Scientist: The surface this binder covers runs from a cluster of acidic residues, across exposed strands, to a hydrophobic patch among helices. It belongs to a bacterial polymerase nucleotidyl transferase domain-containing protein.

The target is: MKPSEALRAHRAEIREIVASHHATNVRVFGSSARDEDDEDSDLDLLVDPTPETTFIDLAQIQLQLEALLGVPVDVLTPKALPEKFRARVVADSVPV

The starting minibinder, 93 residues long, is: SPYEHVSKYSNERLIEILDELIEEYGLEDEVPEVDDNDPVDVLTKAYLLAKSLRDKNKFEGFKLAHRIFRVLFLRFVNKYGAEKFAPFLYVIL

In silico complex, binder last:
Amino acid sequence: MKPSEALRAHRAEIREIVASHHATNVRVFGSSARDEDDEDSDLDLLVDPTPETTFIDLAQIQLQLEALLGVPVDVLTPKALPEKFRARVVADSVPV
Amino acid sequence: SPYEHVSKYSNERLIEILDELIEEYGLEDEVPEVDDNDPVDVLTKAYLLAKSLRDKNKFEGFKLAHRIFRVLFLRFVNKYGAEKFAPFLYVIL
């Protein structure tokens, strides 16, 4: 199953998992955001941290979403993005 | 991706992938040799690798190293408790 298909089947669950780990504003970027993904693609997600967010939260989001979706998942914040790509990745991202 | 579902790999395989990335990107001077049997050393290696790849704008390499860092971090926190890894709780990558 492509990451984009898995995302569309589970949008509410993805939002709930992200919120349960103190993060907000989950959106997709990369090939899945453009519907250019295939079955070997990763699901690339951006989240906004809150003051309560720790790296345990980010790791738990990744683990739980990979278990839910059956695809590799990256969970990043805008600040974590390489500077060269940050503005474009954020601008092209699509809300979950 | 040849590294699909890294969360299913053993710690030993994940460490091998970190070492492969260090060699591939020529980062031996940025990422010190560590004791691979020490969980803190392993996380330090993964963190410094991810940070170096991010700083050099190597986005695909960065994503893989960061994913491995998250997997190892959670495994070690679950096994040894969060206190031992406090320096990594608030690191922003």
């Amino acid at each position: 199953m492509k990451p984009s298909e898995a995302l569309r089947a589970h949008r509410a669950e993805i939002r709930e998992i992200v919120a349960s780990h103190h993060a907000t504003n989950v959106r997709v970027f990369g090939s899945s955001a453009r519907d250019e993904d295939d079955e070997d693609s990763d699901l690339d997600l951006l989240v906004d941290p809150t003051p309560e967010t720790t790296f345990i939260d980010l790791a738990q989001i990744q683990l739980q979403l990979e278990a839910l979706l059956g695809v590799p998942v990256d969970v990043l914040t805008p600040k974590a993005l390489p500077e060269k790509f940050r503005a474009r990745v954020v601008a092209d991202s699509v809300p979950v | 991706s040849p590294y699909e579902h890294v969360s299913k790999y053993s710690n030993e395989r994940l460490i091998e992938i970190l070492d492969e990335l260090i060699e591939e990107y020529g980062l031996e001077d940025e990422v010190p040799e560590v004791d691979d049997n020490d969980p803190v050393d392993v996380l330090t290696k993964a963190y410094l690798l991810a940070k170096s790849l991010r700083d050099k704008n190597k986005f695909e390499g960065f994503k893989l190293a960061h994913r491995i860092f998250r997997v190892l971090f959670l495994r070690f926190v679950n096994k040894y408790g969060a206190e031992k890894f406090a320096p990594f709780l608030y690191v922003i990558l």

Colleague: The structures and outcomes are all computed predictions, with no binding measured.

Scientist: Does the binder mutation N57W raise predicted binding?

Colleague: No, it lowers it. In a binder loop, N57 hydrogen-bonds to the backbone of target K84. Tryptophan still touches K84 but loses that bond, which may explain the drop.

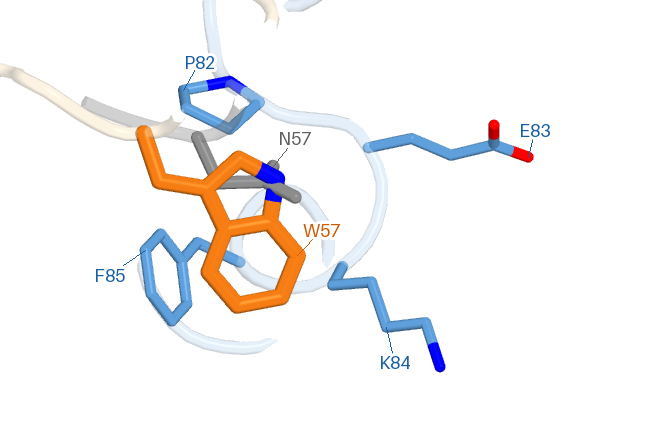
N57W, with the old side chain gray, the new one orange, and target P82, E83, K84 and F85 blue. Each close-up shows one of several predicted models, with close polar atoms joined by dashes; the description keeps to bonds found in a majority of the models.

Scientist: Does K63F leave binding better or worse?

Colleague: Far worse, as modelled. K63, on binder helix 3, forms a salt bridge with target D44 and lies against D74. Phenylalanine cannot pair with those acids, a plausible cause, though this design's placement is too uncertain to describe.

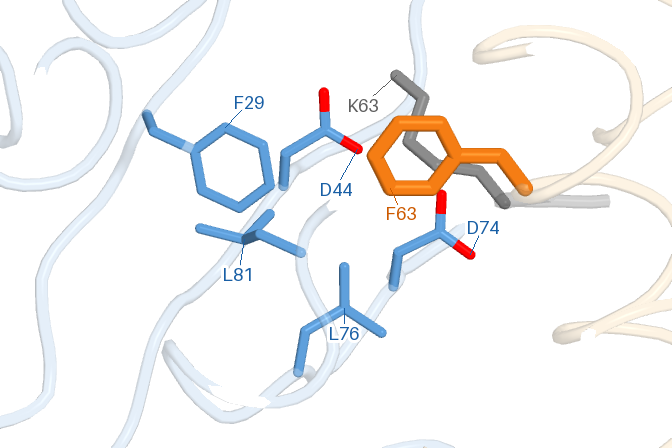
K63F near target F29, D44 and D74.

Scientist: What does R67V do to affinity?

Colleague: It lowers predicted affinity sharply. R67, also on helix 3, pairs with target D42 and D74. No reliable arrangement emerges with valine, which presumably lacks the necessary reach and charge.

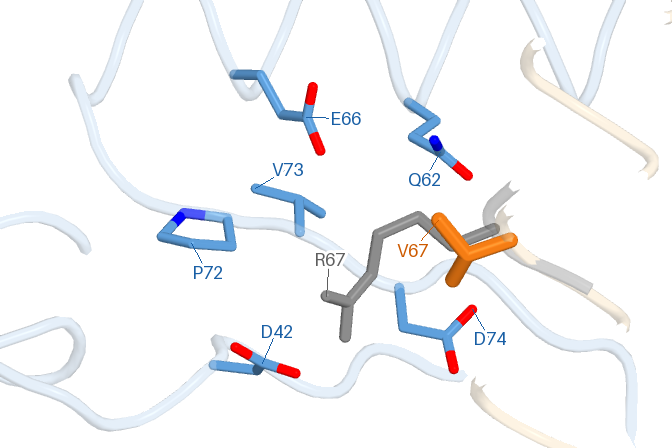
R67V near target D42, Q62 and D74.

Scientist: Would K63H be expected to raise or lower binding?

Colleague: Lower it greatly, most likely. Histidine hydrogen-bonds to target D44 and D74, but the salt bridge is gone. A shorter, mostly neutral side chain seems a poor substitute for lysine's charge.

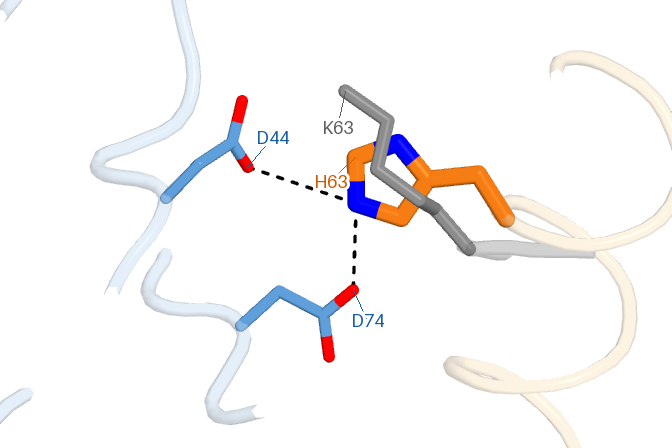
K63H beside target D44 and D74.

Scientist: If built, would L48T beat the running best?

Colleague: Probably not; they're predicted to be even. Neither residue at this helix 2 position keeps contact with the target. The starting design remains the running best.

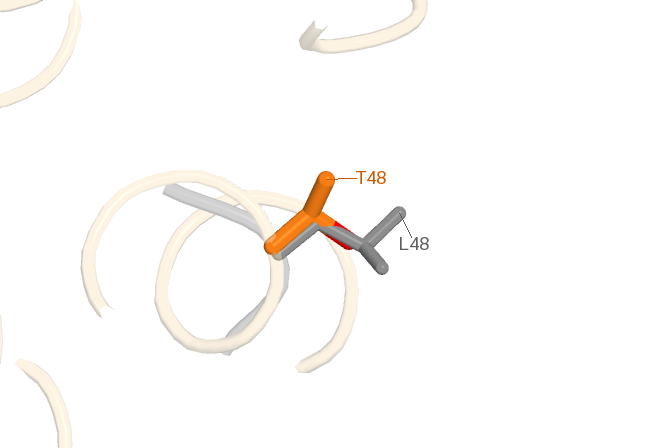
L48T, with no target residue close enough to draw.

Scientist: Does E4R raise binding?

Colleague: It does, by a large predicted margin. E4, in the binder's N-terminal loop, puts negative charge near target D40. Arginine keeps the contact with target P72, rests against D40, and hydrogen-bonds to the backbones of E39, D40 and S41. Relieved repulsion and new bonds probably both contribute. E4R is carried forward.

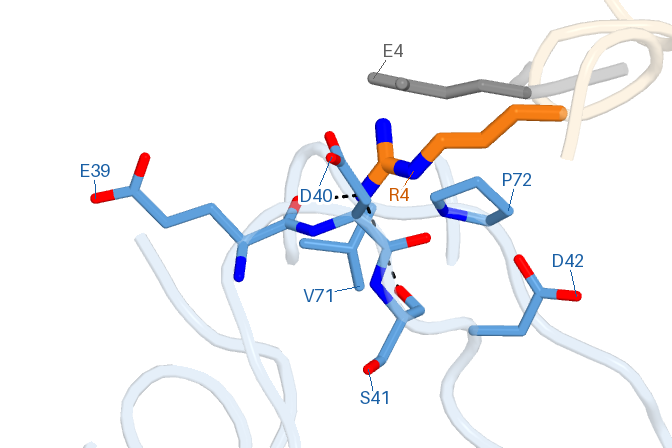
E4R near target E39, D40, S41 and P72.

Scientist: Is R4N better or worse than that running best?

Colleague: Worse, in the prediction. Asparagine retains target P72 and the bond to D40's backbone, but loses those to E39 and S41, apparently being too short to span the loop.

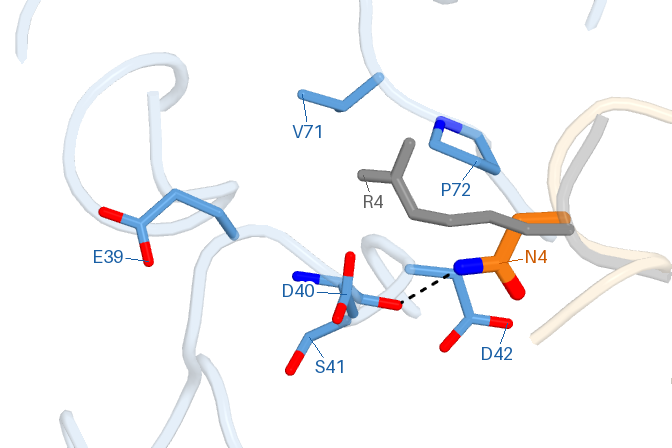
R4N near target E39, D40, S41 and P72.

Scientist: What does N57Y do to affinity?

Colleague: Computed affinity falls steeply. Tyrosine lies against target P82, K84 and F85 but gives up the bond to K84's backbone, while binder F62 loses target P82. Added surface seemingly cannot repay those losses.

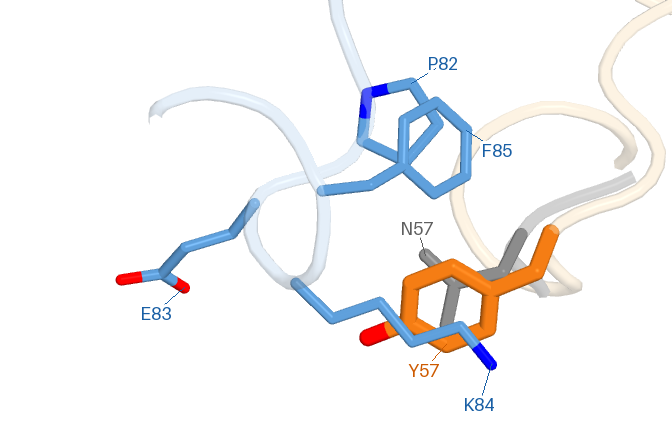
N57Y beside target P82, K84 and F85.

Scientist: Would R67W raise or lower binding?

Colleague: It's expected to lower it greatly. The complex is too uncertain to assign new contacts, but tryptophan cannot replace the salt bridges to target D42 and D74. Taken with valine, that suggests missing charge matters more than size.

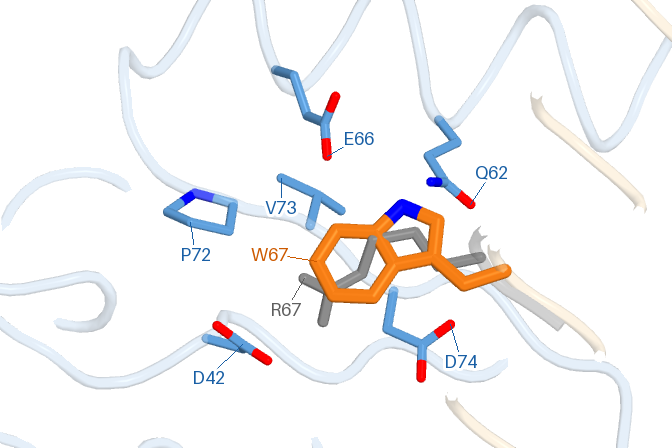
R67W near target D42, Q62 and D74.

Scientist: Would an F88I design beat the running best?

Colleague: Probably not; they're modelled as level. Binder loop residue F88 only grazes target F55, and isoleucine makes no lasting contact. Other contacts shift with no clear net effect.

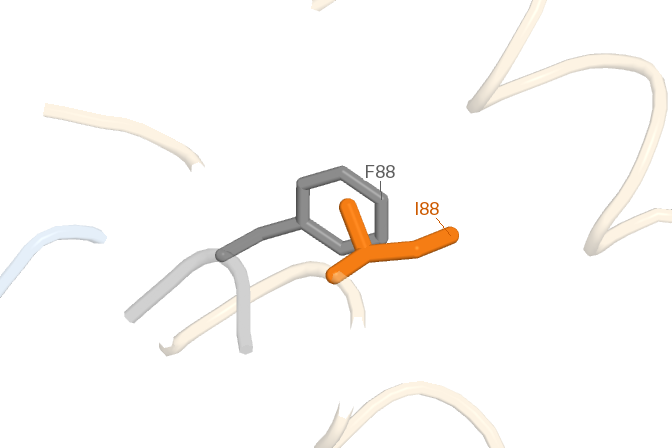
F88I, with no target residue near enough to show.

Scientist: Does R54K raise binding?

Colleague: No, predicted binding is flat. On helix 2, R54 rests on target A80, L81 and P82. Lysine loses L81 and bonds to the backbone of target K79, but nears the positive R86, so the effects may cancel.

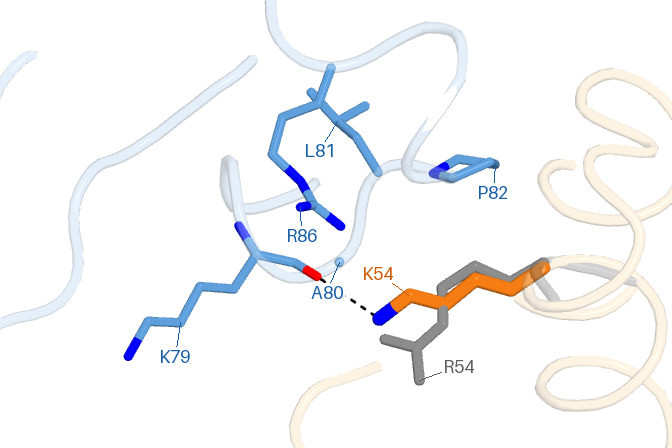
R54K among target K79, A80, P82 and R86.

Scientist: Does I92F leave binding better or worse?

Colleague: Better, by the prediction. In the binder's C-terminal loop, I92 just brushes target T77 and A80. Phenylalanine settles against target F55 and A80, with a backbone hydrogen bond to T77, and binder L93 gains target T53, T54 and L58. The larger ring appears to anchor the tail. I92F joins E4R in the running best.

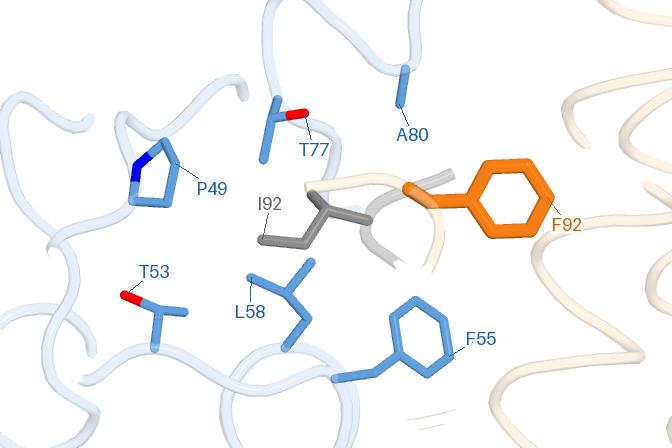
I92F among target F55, T77 and A80.

Scientist: On that background, what does N57W do to affinity?

Colleague: It again lowers predicted affinity. Here N57 bonds to the backbones of target E83 and K84. Tryptophan only leans on K84 and F85, while binder F59 loses target F85, suggesting that bulk also disturbs neighbours.

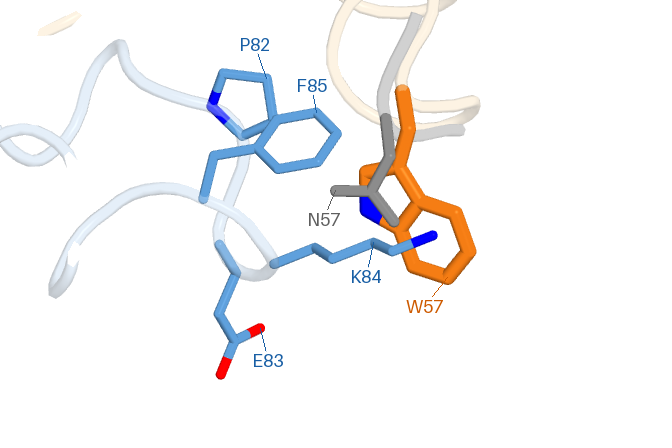
N57W beside target E83, K84 and F85.

Scientist: Would R4L raise or lower binding?

Colleague: Neither; it's expected to stay about the same. Leucine gives up arginine's hydrogen bonds but contacts target D40, D42 and P72. Packing can apparently substitute, so E4R's gain may owe much to removing glutamate. R4 stays.

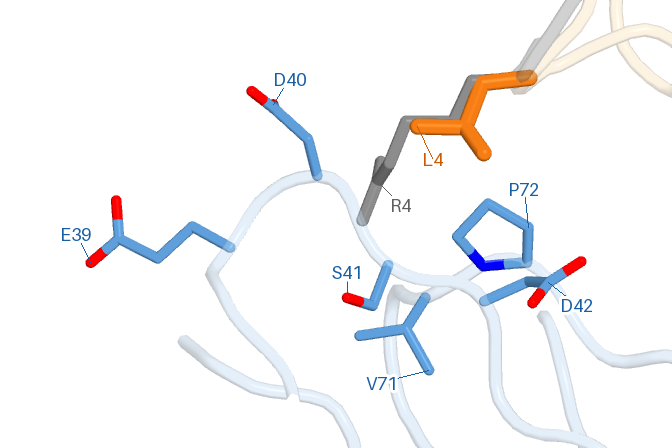
R4L near target D40, D42 and P72.

Scientist: If built, would F73W beat the running best?

Colleague: Probably not; it's predicted to fall short. Either ring on helix 3 meets target F55 and I56, but with tryptophan, binder H66 loses target F55, binder L74 loses target Q60, and binder R70 loses its salt bridge. The extra bulk may unsettle the helix's fit.

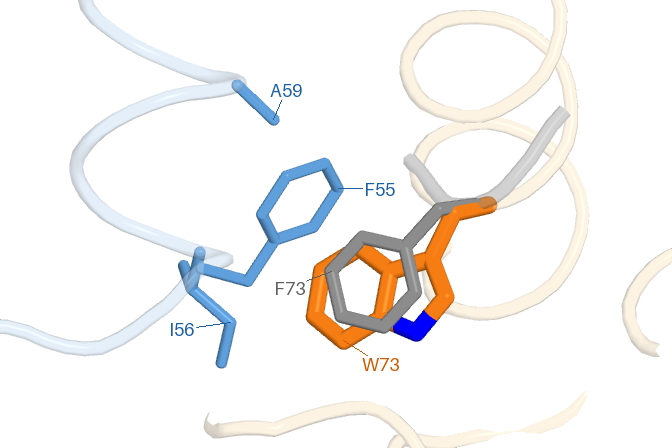
F73W beside target F55, I56 and A59.

Scientist: Does N57D raise binding?

Colleague: No, modelled binding holds steady. Aspartate loses the bond to target E83's backbone but keeps the one to K84's. A small polar residue making that bond seems sufficient.

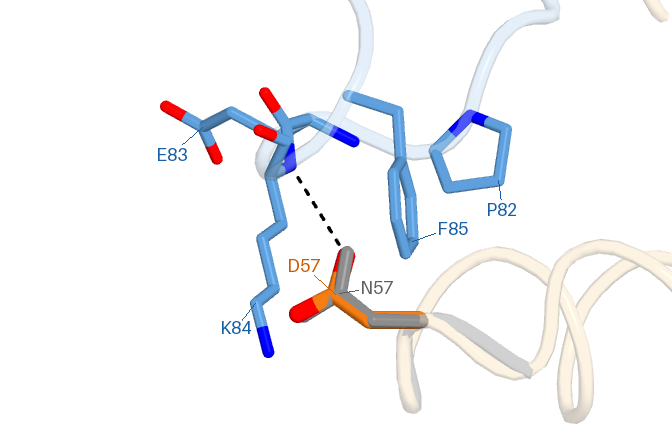
N57D beside target E83 and K84.

Scientist: Is L74I better or worse?

Colleague: Neither; predicted binding looks about equal. This helix 3 position keeps target A59 and Q60 and loses L63, a contact that appears dispensable.

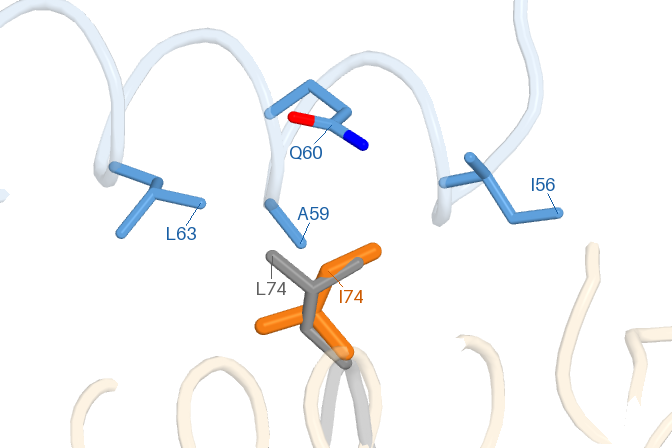
L74I near target A59, Q60 and L63.

Scientist: What does R70A do to affinity?

Colleague: It raises predicted affinity. On helix 3, R70 touches target F55 and A59, bonds to Q62 and V75's backbone, and pairs with D74. Alanine keeps only F55 and A59, so its own contacts don't explain the gain. However, binder R4 gains a salt bridge to target D42, and binder R67 a backbone hydrogen bond to target Q62. Perhaps the smaller residue lets the binder seat better. R70A is kept.

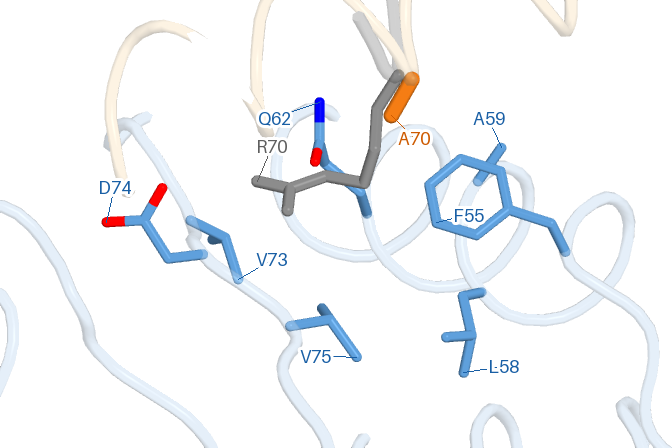
R70A among target F55, A59, Q62 and D74.

Scientist: Which design is best overall?

Colleague: E4R/R70A/I92F, predicted to bind far better than the start, with a confidently modelled interface.

Its sequence is: SPYRHVSKYSNERLIEILDELIEEYGLEDEVPEVDDNDPVDVLTKAYLLAKSLRDKNKFEGFKLAHRIFAVLFLRFVNKYGAEKFAPFLYVFL

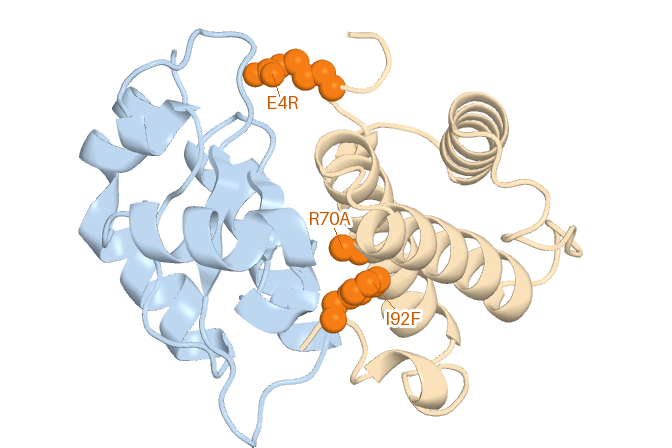
The whole complex, with the target pale blue, the binder pale orange, and the E4R/R70A/I92F side chains as orange spheres.

Scientist: So what does this target want from a binder?

Colleague: The predictions favor long, positive side chains at binder positions 63 and 67, facing target D42, D44 and D74. At binder position 4, arginine or leucine fares better than asparagine or glutamate. Position 57 suits asparagine or aspartate, bonded to the backbone of target K84.

Around target F55, they favor phenylalanine at binder positions 73 and 92, and alanine over arginine at 70. Binder F59 and F62 cover the hydrophobic surface around target P82, though no mutation tests them. Binder positions 48, 54, 74 and 88 tolerate the substitutions tried.

They argue against putting an acid beside target D40, removing the charge at binder 63 or 67, placing an aromatic ring at 57, or enlarging 73 to tryptophan.